# Redesigning a minibinder against a peptidyl-prolyl isomerase

The target was a peptidyl-prolyl cis-trans isomerase from Chitinophagaceae, and the binder was a 67-residue miniprotein.

Target sequence: MNKKQLFLIAAVLSPFLFSSCRKASADACTYTESTLVAPASEVATLQAYVAATHPAAIQHPSGFFYEITTQGTGASPAICSNVLVKYTGYLLNGTKFDENQTGASFVLGQLIVGWQKGLPLLKKGGTMNLFIPPSLGYGANTVGVIPGNSNLIFVIQLIDVQ

Starting binder: GEELRFMVSFPGREAVEIRSEDEFRAYLRRERAKREDFEHLLRHLRLIRPENREIIVRIMEEYLAEQ

Predicted starting complex, target first:
């Protein structure tokens, strides 16, 4: 006998079913590209890791590193694009903190800055390793198992760009 | 601020772009969101910028408290 489920279902249903099919707003996306650049100290720490583990990776002027492992042939996303991705996220110590291999959709401008700056380098159908210093990730914020001031590693497959 | 925007996808549902806090509240009621849907969404929120994540979490908690 589950009183919570019964009350939740009964209390919510009736008055709100009428506004389902509104025409979507034609509002333009208002995101703009970030000008954020990681401090040199963060870049030096990440560069040491990347040089040891992924020597073919390229340093971006904003301070993240990337390595395109499969080129892809389609469109590249922009700040206002919807992207469909598969990805795995790691800390430098190898801890996997996130994974989605069924497909996740995002508006690129909503994501952490390292993704906003990194994904436009990739074409639809491509795969990349993306190495993000703290200032282009979560900064000093702790997010679940991710400590504040963490470097982030993502393996990203770009499935679709809208 | 006033323009919360993010993609939400609950299991078995079409992904939808939310464009405001009120749109998100209406979406949660329309889909009859449950705790397990929020656990799924919270994993996707990991990539969302911290300031927007805080707003989304607040609305989810308010919705659950009303149920």
């Amino acid at each position: 006998m589950n009183k919570k489920q019964l009350f939740l279902i009964a209390a919510v249903l009736s008055p709100f079913l009428f506004s389902s099919c509104r025409k979507a707003s034609a509002d333009a996306c208002t995101y703009t590209e970030s000008t954020l650049v990681a401090p040199a100290s963060e870049v030096a720490t990440l560069q040491a890791y990347v040089a040891a583990t992924h020597p073919a990776a390229i340093q971006h002027p904003s301070g993240f590193f990337y390595e395109i492992t499969t080129q892809g042939t389609g469109a590249s996303p922009a700040i206002c694009s919807n992207v469909l991705v598969k990805y795995t996220g790691y800390l430098l110590n190898g801890t996997k903190f996130d994974e989605n291999q069924t497909g996740a959709s995002f508006v690129l401008g909503q994501l952490i800055v390292g993704w906003q700056k990194g994904l436009p380098l990739l074409k639809k159908g491509g795969t990349m390793n993306l190495f993000i210093p703290p200032s282009l990730g979560y900064g000093a914020n702790t997010v679940g198992v991710i400590p504040g001031n963490s470097n982030l590693i993502f393996v990203i497959q770009l499935i679709d760009v809208q | 601020g006033e323009e919360l925007r993010f993609m939400v996808s609950f299991p078995g549902r079409e992904a939808v772009e939310i464009r405001s806090e009120d749109e998100f509240r209406a979406y949660l009621r329309r889909e009859r969101a449950k705790r397990e849907d929020f656990e799924h969404l919270l994993r996707h929120l990991r990539l969302i910028r911290p300031e927007n994540r805080e707003i989304i979490v607040r609305i989810m908690e308010e919705y659950l408290a009303e149920q």

The target's site combined aromatic residues (Tyr87, Phe97, Phe106, Trp115, Tyr138, Phe154), acidic Asp98, the stretch from Gly109 to Ile112, and a loop from Asp27 to Tyr31.

All structures and outcomes here were computed by assessing modelled interfaces, not measured. Each candidate carried substitutions in the binder and was compared with the reference, the best design up to that point.

## Arginine 46 to lysine

This substitution was predicted to be tolerated, but brought no gain. It kept a positive charge in a binder loop, and neither the starting design nor the candidate could be placed reliably on the target.

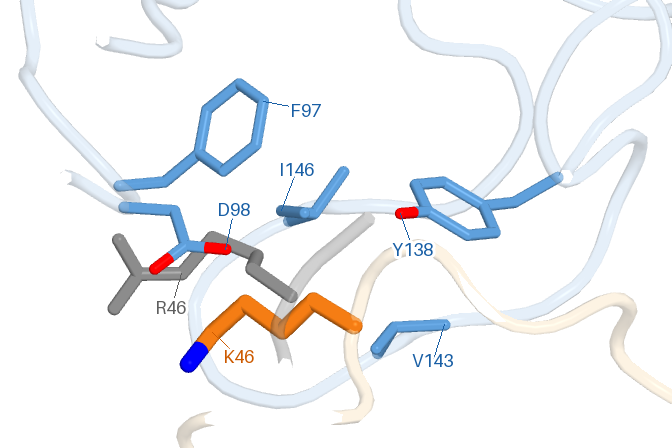
Arginine 46 to lysine near Phe97, Asp98 and Tyr138, with the old side chain gray, the new one orange and target residues blue. Throughout, dashed lines are the polar contacts of just the one model drawn; a bond that most other predictions lack is treated as absent in the text.

## Methionine 7 to leucine

Predicted affinity was essentially unchanged. Exchanging hydrophobic side chains in the binder's first strand left its placement uncertain, and the starting design remained the reference.

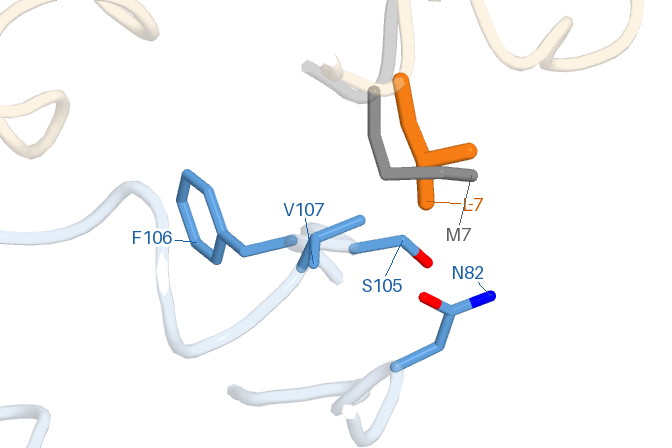
Methionine 7 to leucine beside target Asn82, Ser105, Phe106 and Val107.

## Isoleucine 48 to valine and asparagine 52 to isoleucine

The pair was predicted to be advantageous and became the reference. A credible binding arrangement emerged, with the binder's loop residue Val48 grazing target Gln110, Leu111, Ile112 and Tyr138. In the third helix, Ile52 packed against target Tyr31 and Gln110. A nonpolar side chain may suit the tyrosine ring better than asparagine did, though neither substitution was tested alone.

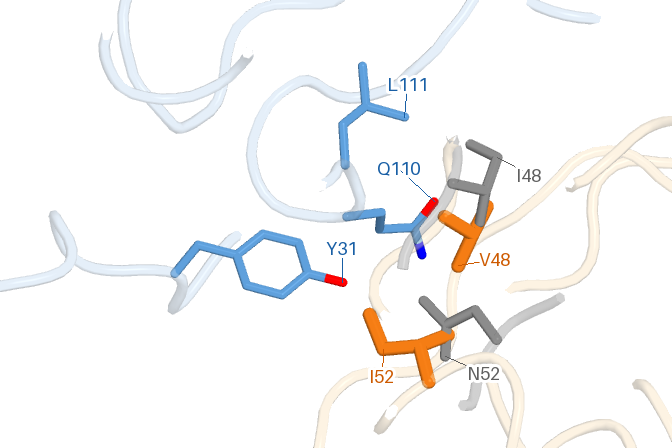
Isoleucine 48 to valine and asparagine 52 to isoleucine, with target Tyr31, Gln110 and Leu111.

## Isoleucine 56 to alanine

This candidate was predicted to be tolerated, without displacing the reference. The binder shifted, but neither side chain at this third-helix position made lasting contact with the target.

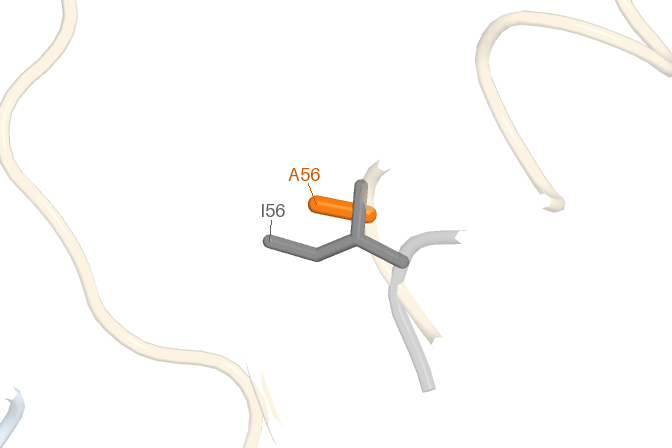
Isoleucine 56 to alanine, with no target residue close enough to draw.

## Glutamate 3 to aspartate, methionine 7 to leucine and glutamate 17 to arginine

Predicted affinity stayed level, so the reference stood. Where Glu3 had skimmed the target's loop, Asp3 hydrogen-bonded to Thr30, and Leu7 gained packing on target Ser105. In the second strand, position 17 traded a faint contact with target Arg22 for one with Asp27. The binder moved, and its new contacts brought no net benefit.

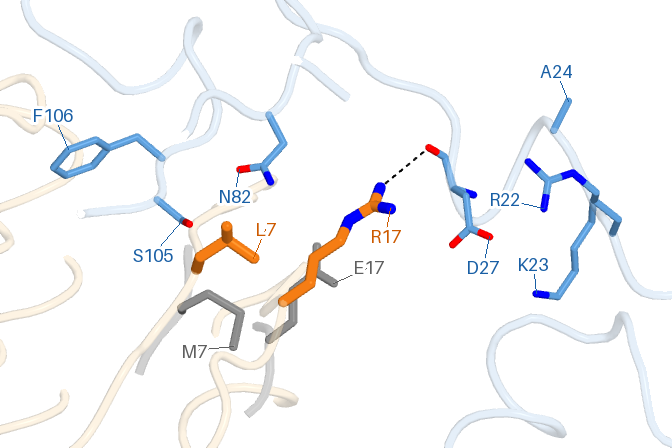
Methionine 7 to leucine and glutamate 17 to arginine, with target Arg22, Asp27, Ser105 and Phe106.

## Phenylalanine 10 to leucine, valine 48 to isoleucine and isoleucine 52 to asparagine

The combination was predicted to be damaging and was discarded. The binder no longer had a dependable position. Its loop residue Phe10 had made no stable target contact, so undoing the earlier gain at 48 and 52 was the likelier cause.

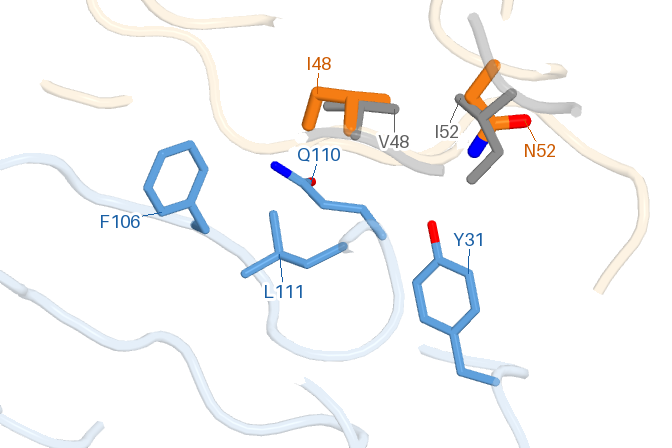
Valine 48 to isoleucine and isoleucine 52 to asparagine, with target Tyr31, Phe106, Gln110 and Leu111.

## Alanine 15 to lysine

The substitution was predicted to be neutral and was not kept. Ala15, in the second strand, had no regular target partner, and the longer lysine only brushed target Ser105.

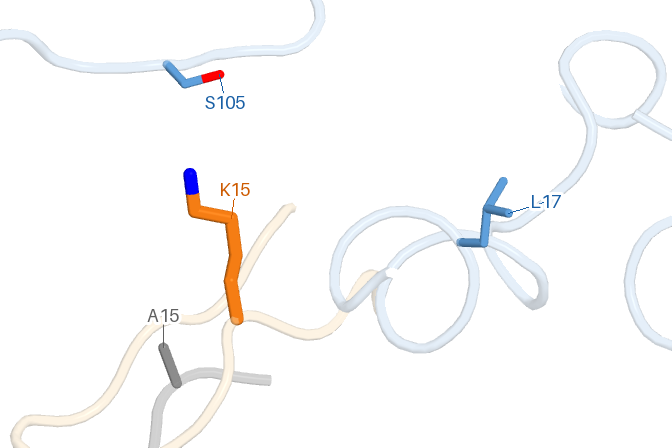
Alanine 15 to lysine near target Leu17 and Ser105.

## Arginine 5 to asparagine and glutamate 17 to aspartate

Both together were predicted to be tolerated, leaving the reference in place. The binder's loop residue Arg5 had lightly touched target Ala28, Cys29, Tyr31 and Gln110. After a shift, Asn5 hydrogen-bonded to Thr30 and, through its backbone, to Tyr31, while Asp17 bonded to the backbone of target Ser25. Such bonds may gain little when they merely replace bonds to water.

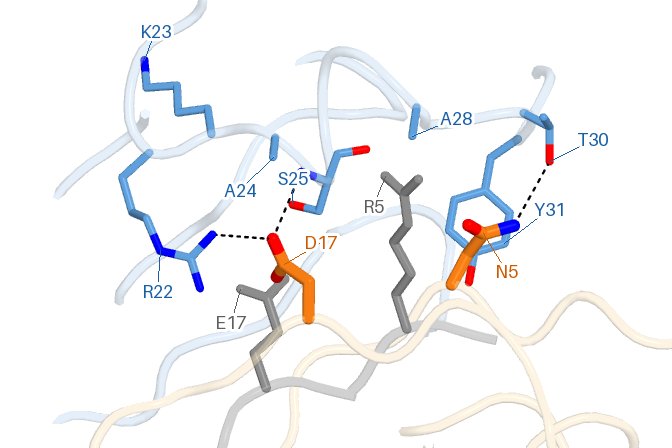
Arginine 5 to asparagine and glutamate 17 to aspartate, with target Ser25, Thr30 and Tyr31.

## Arginine 49 to proline

Predicted affinity was much lower, and the candidate was dropped. The binder's loop residue Arg49 had hydrogen-bonded to the backbone of target Gly109, paired backbones with Gln110 and packed on Leu111. With proline, no reliable arrangement remained. Proline lacks both arginine's long hydrogen-bonding side chain and a backbone NH, and either loss could have mattered.

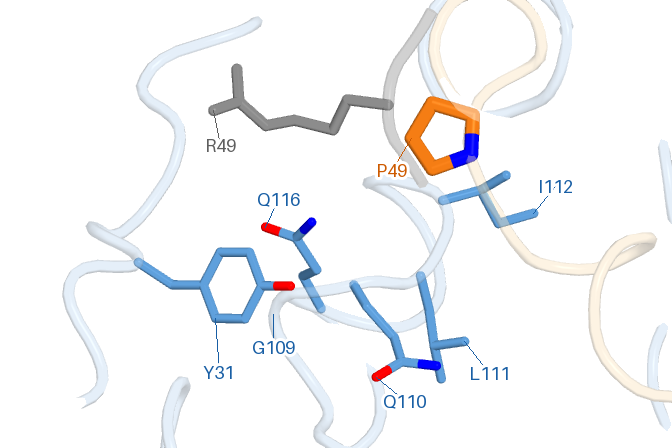
Arginine 49 to proline beside target Gly109, Gln110 and Leu111.

## Arginine 19 to histidine and arginine 46 to threonine

This pair was predicted to be tolerated and was not carried forward. Arg46 had formed a salt bridge with target Asp98, bonded to the Phe97 backbone and packed on Val143 and Ile146. Thr46 gave these up but hydrogen-bonded to Asp98, packed on Phe97 and kept a backbone bond to Tyr138, suggesting that the charge was dispensable. His19, in another loop, gained only glancing contacts with target Lys4 and Asp27.

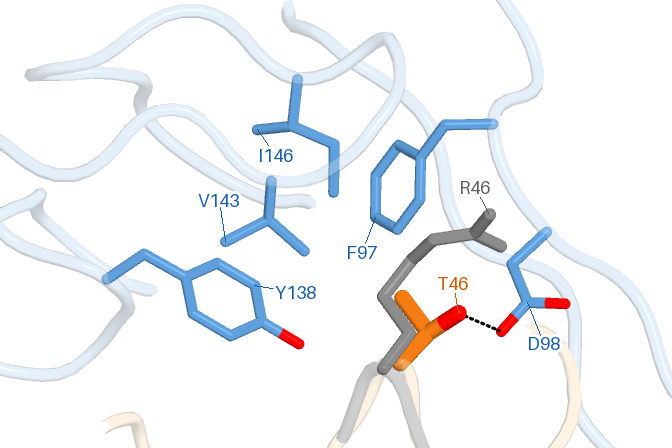
Arginine 46 to threonine with target Phe97, Asp98, Tyr138, Val143 and Ile146.

## Arginine 5 to methionine

Predicted affinity hardly moved, and the reference held. The binder shifted, and Met5 replaced arginine's light contacts with packing on target Cys29, Tyr31 and Val107. This position seemed to accept charged, polar and nonpolar side chains alike.

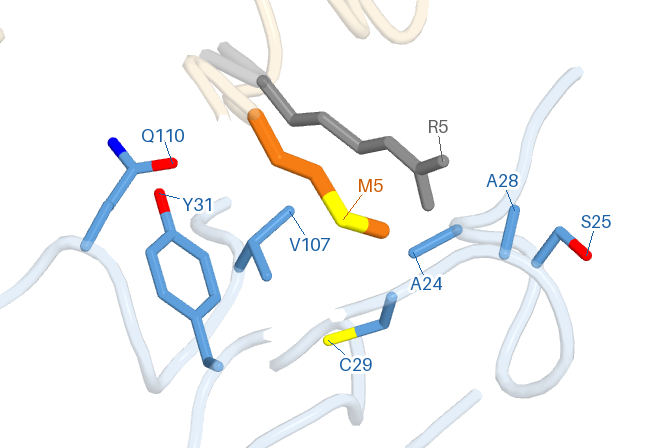
Arginine 5 to methionine with target Cys29, Tyr31 and Val107.

## Methionine 7 to arginine, valine 48 to phenylalanine and arginine 49 to valine

These substitutions were predicted to be damaging and were rejected. The binder's placement became uncertain again. Losing Arg49 was a plausible cause, but the bulky ring at 48 or the charge at 7 could also have contributed.

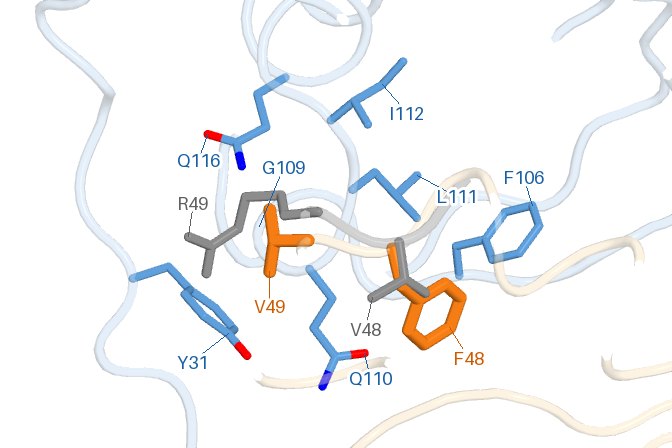
Arginine 49 to valine and valine 48 to phenylalanine, with target Gly109, Gln110, Leu111 and Ile112.

## Phenylalanine 6 to leucine, methionine 7 to leucine and alanine 15 to glutamate

Predicted affinity was much higher, making this candidate the reference. In the first strand, Leu6 packed on target Gln110, which Phe6 had only grazed, and Leu7 gained packing on Ser105 and Phe106. Glu15 just reached target Ser105. The binder's Glu3 and Arg5 also engaged Gln110, although Ile52 lost its packing on Tyr31. The strand apparently sat more snugly, but Leu7 had brought no gain in earlier candidates, so the credit belonged to the combination.

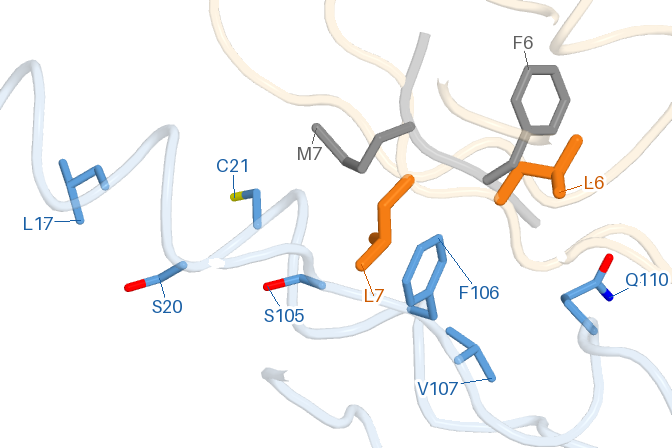
Methionine 7 to leucine and phenylalanine 6 to leucine, with target Ser105, Phe106, Val107 and Gln110.

## Arginine 49 to glutamate

The charge reversal was predicted to be severely damaging and was discarded. Glu49 kept the backbone pairing with target Gln110 but lost the Gly109 bond and the packing on Gln110 and Leu111. The binder's Glu3 also lost contacts. A carboxylate cannot donate a hydrogen bond to a backbone carbonyl, so this result, like the proline one, pointed to a need for arginine's side chain.

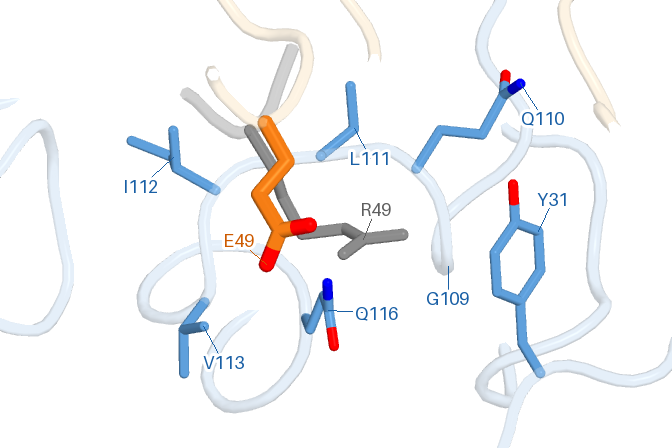
Arginine 49 to glutamate beside target Gly109, Gln110 and Leu111.

## Arginine 46 to serine, leucine 47 to lysine and proline 50 to leucine

Predicted affinity was far lower, and the reference stayed. The binder's loop residue Leu47 had packed among target Tyr87, Phe106, Trp115 and Phe154. Lys47 occupied the same pocket and added a salt bridge to Asp98, but burying a charge among aromatic rings may have cost more than it returned. Ser46 made contacts like those of the tolerated threonine, while Leu50, in the third helix, kept proline's packing on target Tyr138 and added Asn141. The binder also shifted and Glu3 lost hydrogen bonds, so no single cause was established.

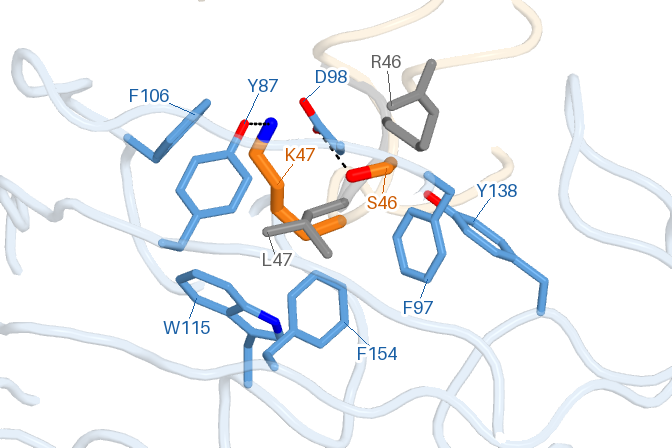
Leucine 47 to lysine and arginine 46 to serine, with target Tyr87, Asp98, Phe106, Trp115 and Phe154.

## Phenylalanine 38 to leucine

This substitution was predicted to be strongly advantageous and gave a new reference. Neither side chain, in the second helix, made sustained target contact. Elsewhere, the binder's Arg5 gained hydrogen bonds to target Ala28 and Gln110, and Leu7 reached Asn82, while Leu6 lost its packing on Gln110. The effect was presumably indirect, perhaps through the binder's own packing, and the contacts did not explain its size.

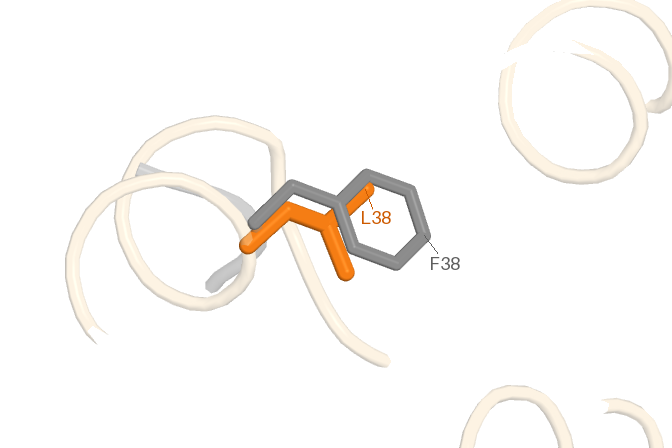
Phenylalanine 38 to leucine, with no target residue close enough to draw.

## Glutamate 3 to proline, arginine 35 to proline and isoleucine 56 to leucine

Predicted affinity was lower, and the candidate was set aside. Pro3 kept backbone bonds to target Tyr31 and Gln110 but lost glutamate's hydrogen bonds to Thr30 and its packing on Thr30 and Tyr31. The binder's Arg5 and Ile52 also lost contacts. Positions 35 and 56 had no steady target partners, although Pro35 may have disturbed the second helix.

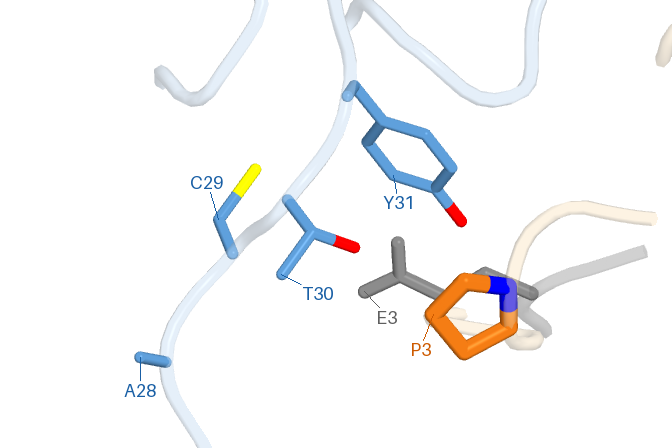
Glutamate 3 to proline with target Ala28, Cys29, Thr30 and Tyr31.

## The resulting design and the target's preferences

The best design carried Leu6, Leu7, Glu15, Leu38, Val48 and Ile52. Its interface was modelled with confidence, and its predicted affinity was much higher than at the start.

Final binder: GEELRLLVSFPGREEVEIRSEDEFRAYLRRERAKREDLEHLLRHLRLVRPEIREIIVRIMEEYLAEQ

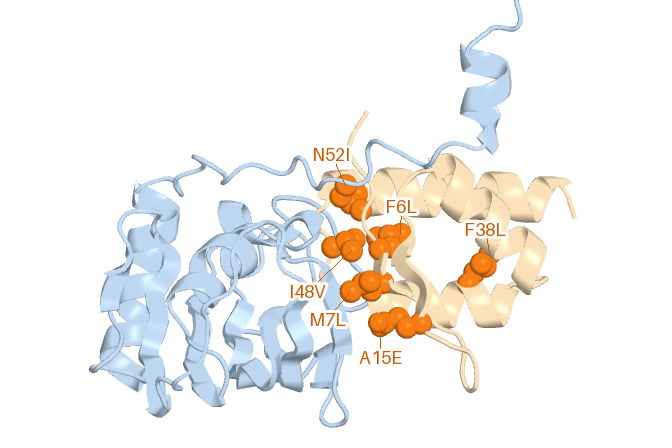
The final complex, with the target pale blue, the binder pale orange and side chains that differ from the start as orange spheres.

The predictions favored a central binder loop with hydrophobic Leu47 in the target's aromatic pocket and Arg49 bonding to the Gly109 backbone. Position 46 accepted either arginine or a small hydrogen-bond donor facing target Asp98. Next to this loop, they favored compact Val48, with Pro50 packed on target Tyr138 and nonpolar Ile52 on Gln110.

In a second patch, the favored design had Glu3 hydrogen-bonding to target Thr30, a fairly permissive position 5 beside Tyr31, and Leu7 lying on Ser105 to Val107. Leucine was also preferred to phenylalanine at 38, away from the interface.

The predictions argued most clearly against replacing Arg49. With less certainty, because these came in combinations, they disfavored a charge at 47, a large ring at 48 and prolines at 3 and 35. Extra contacts alone often left predicted affinity no higher.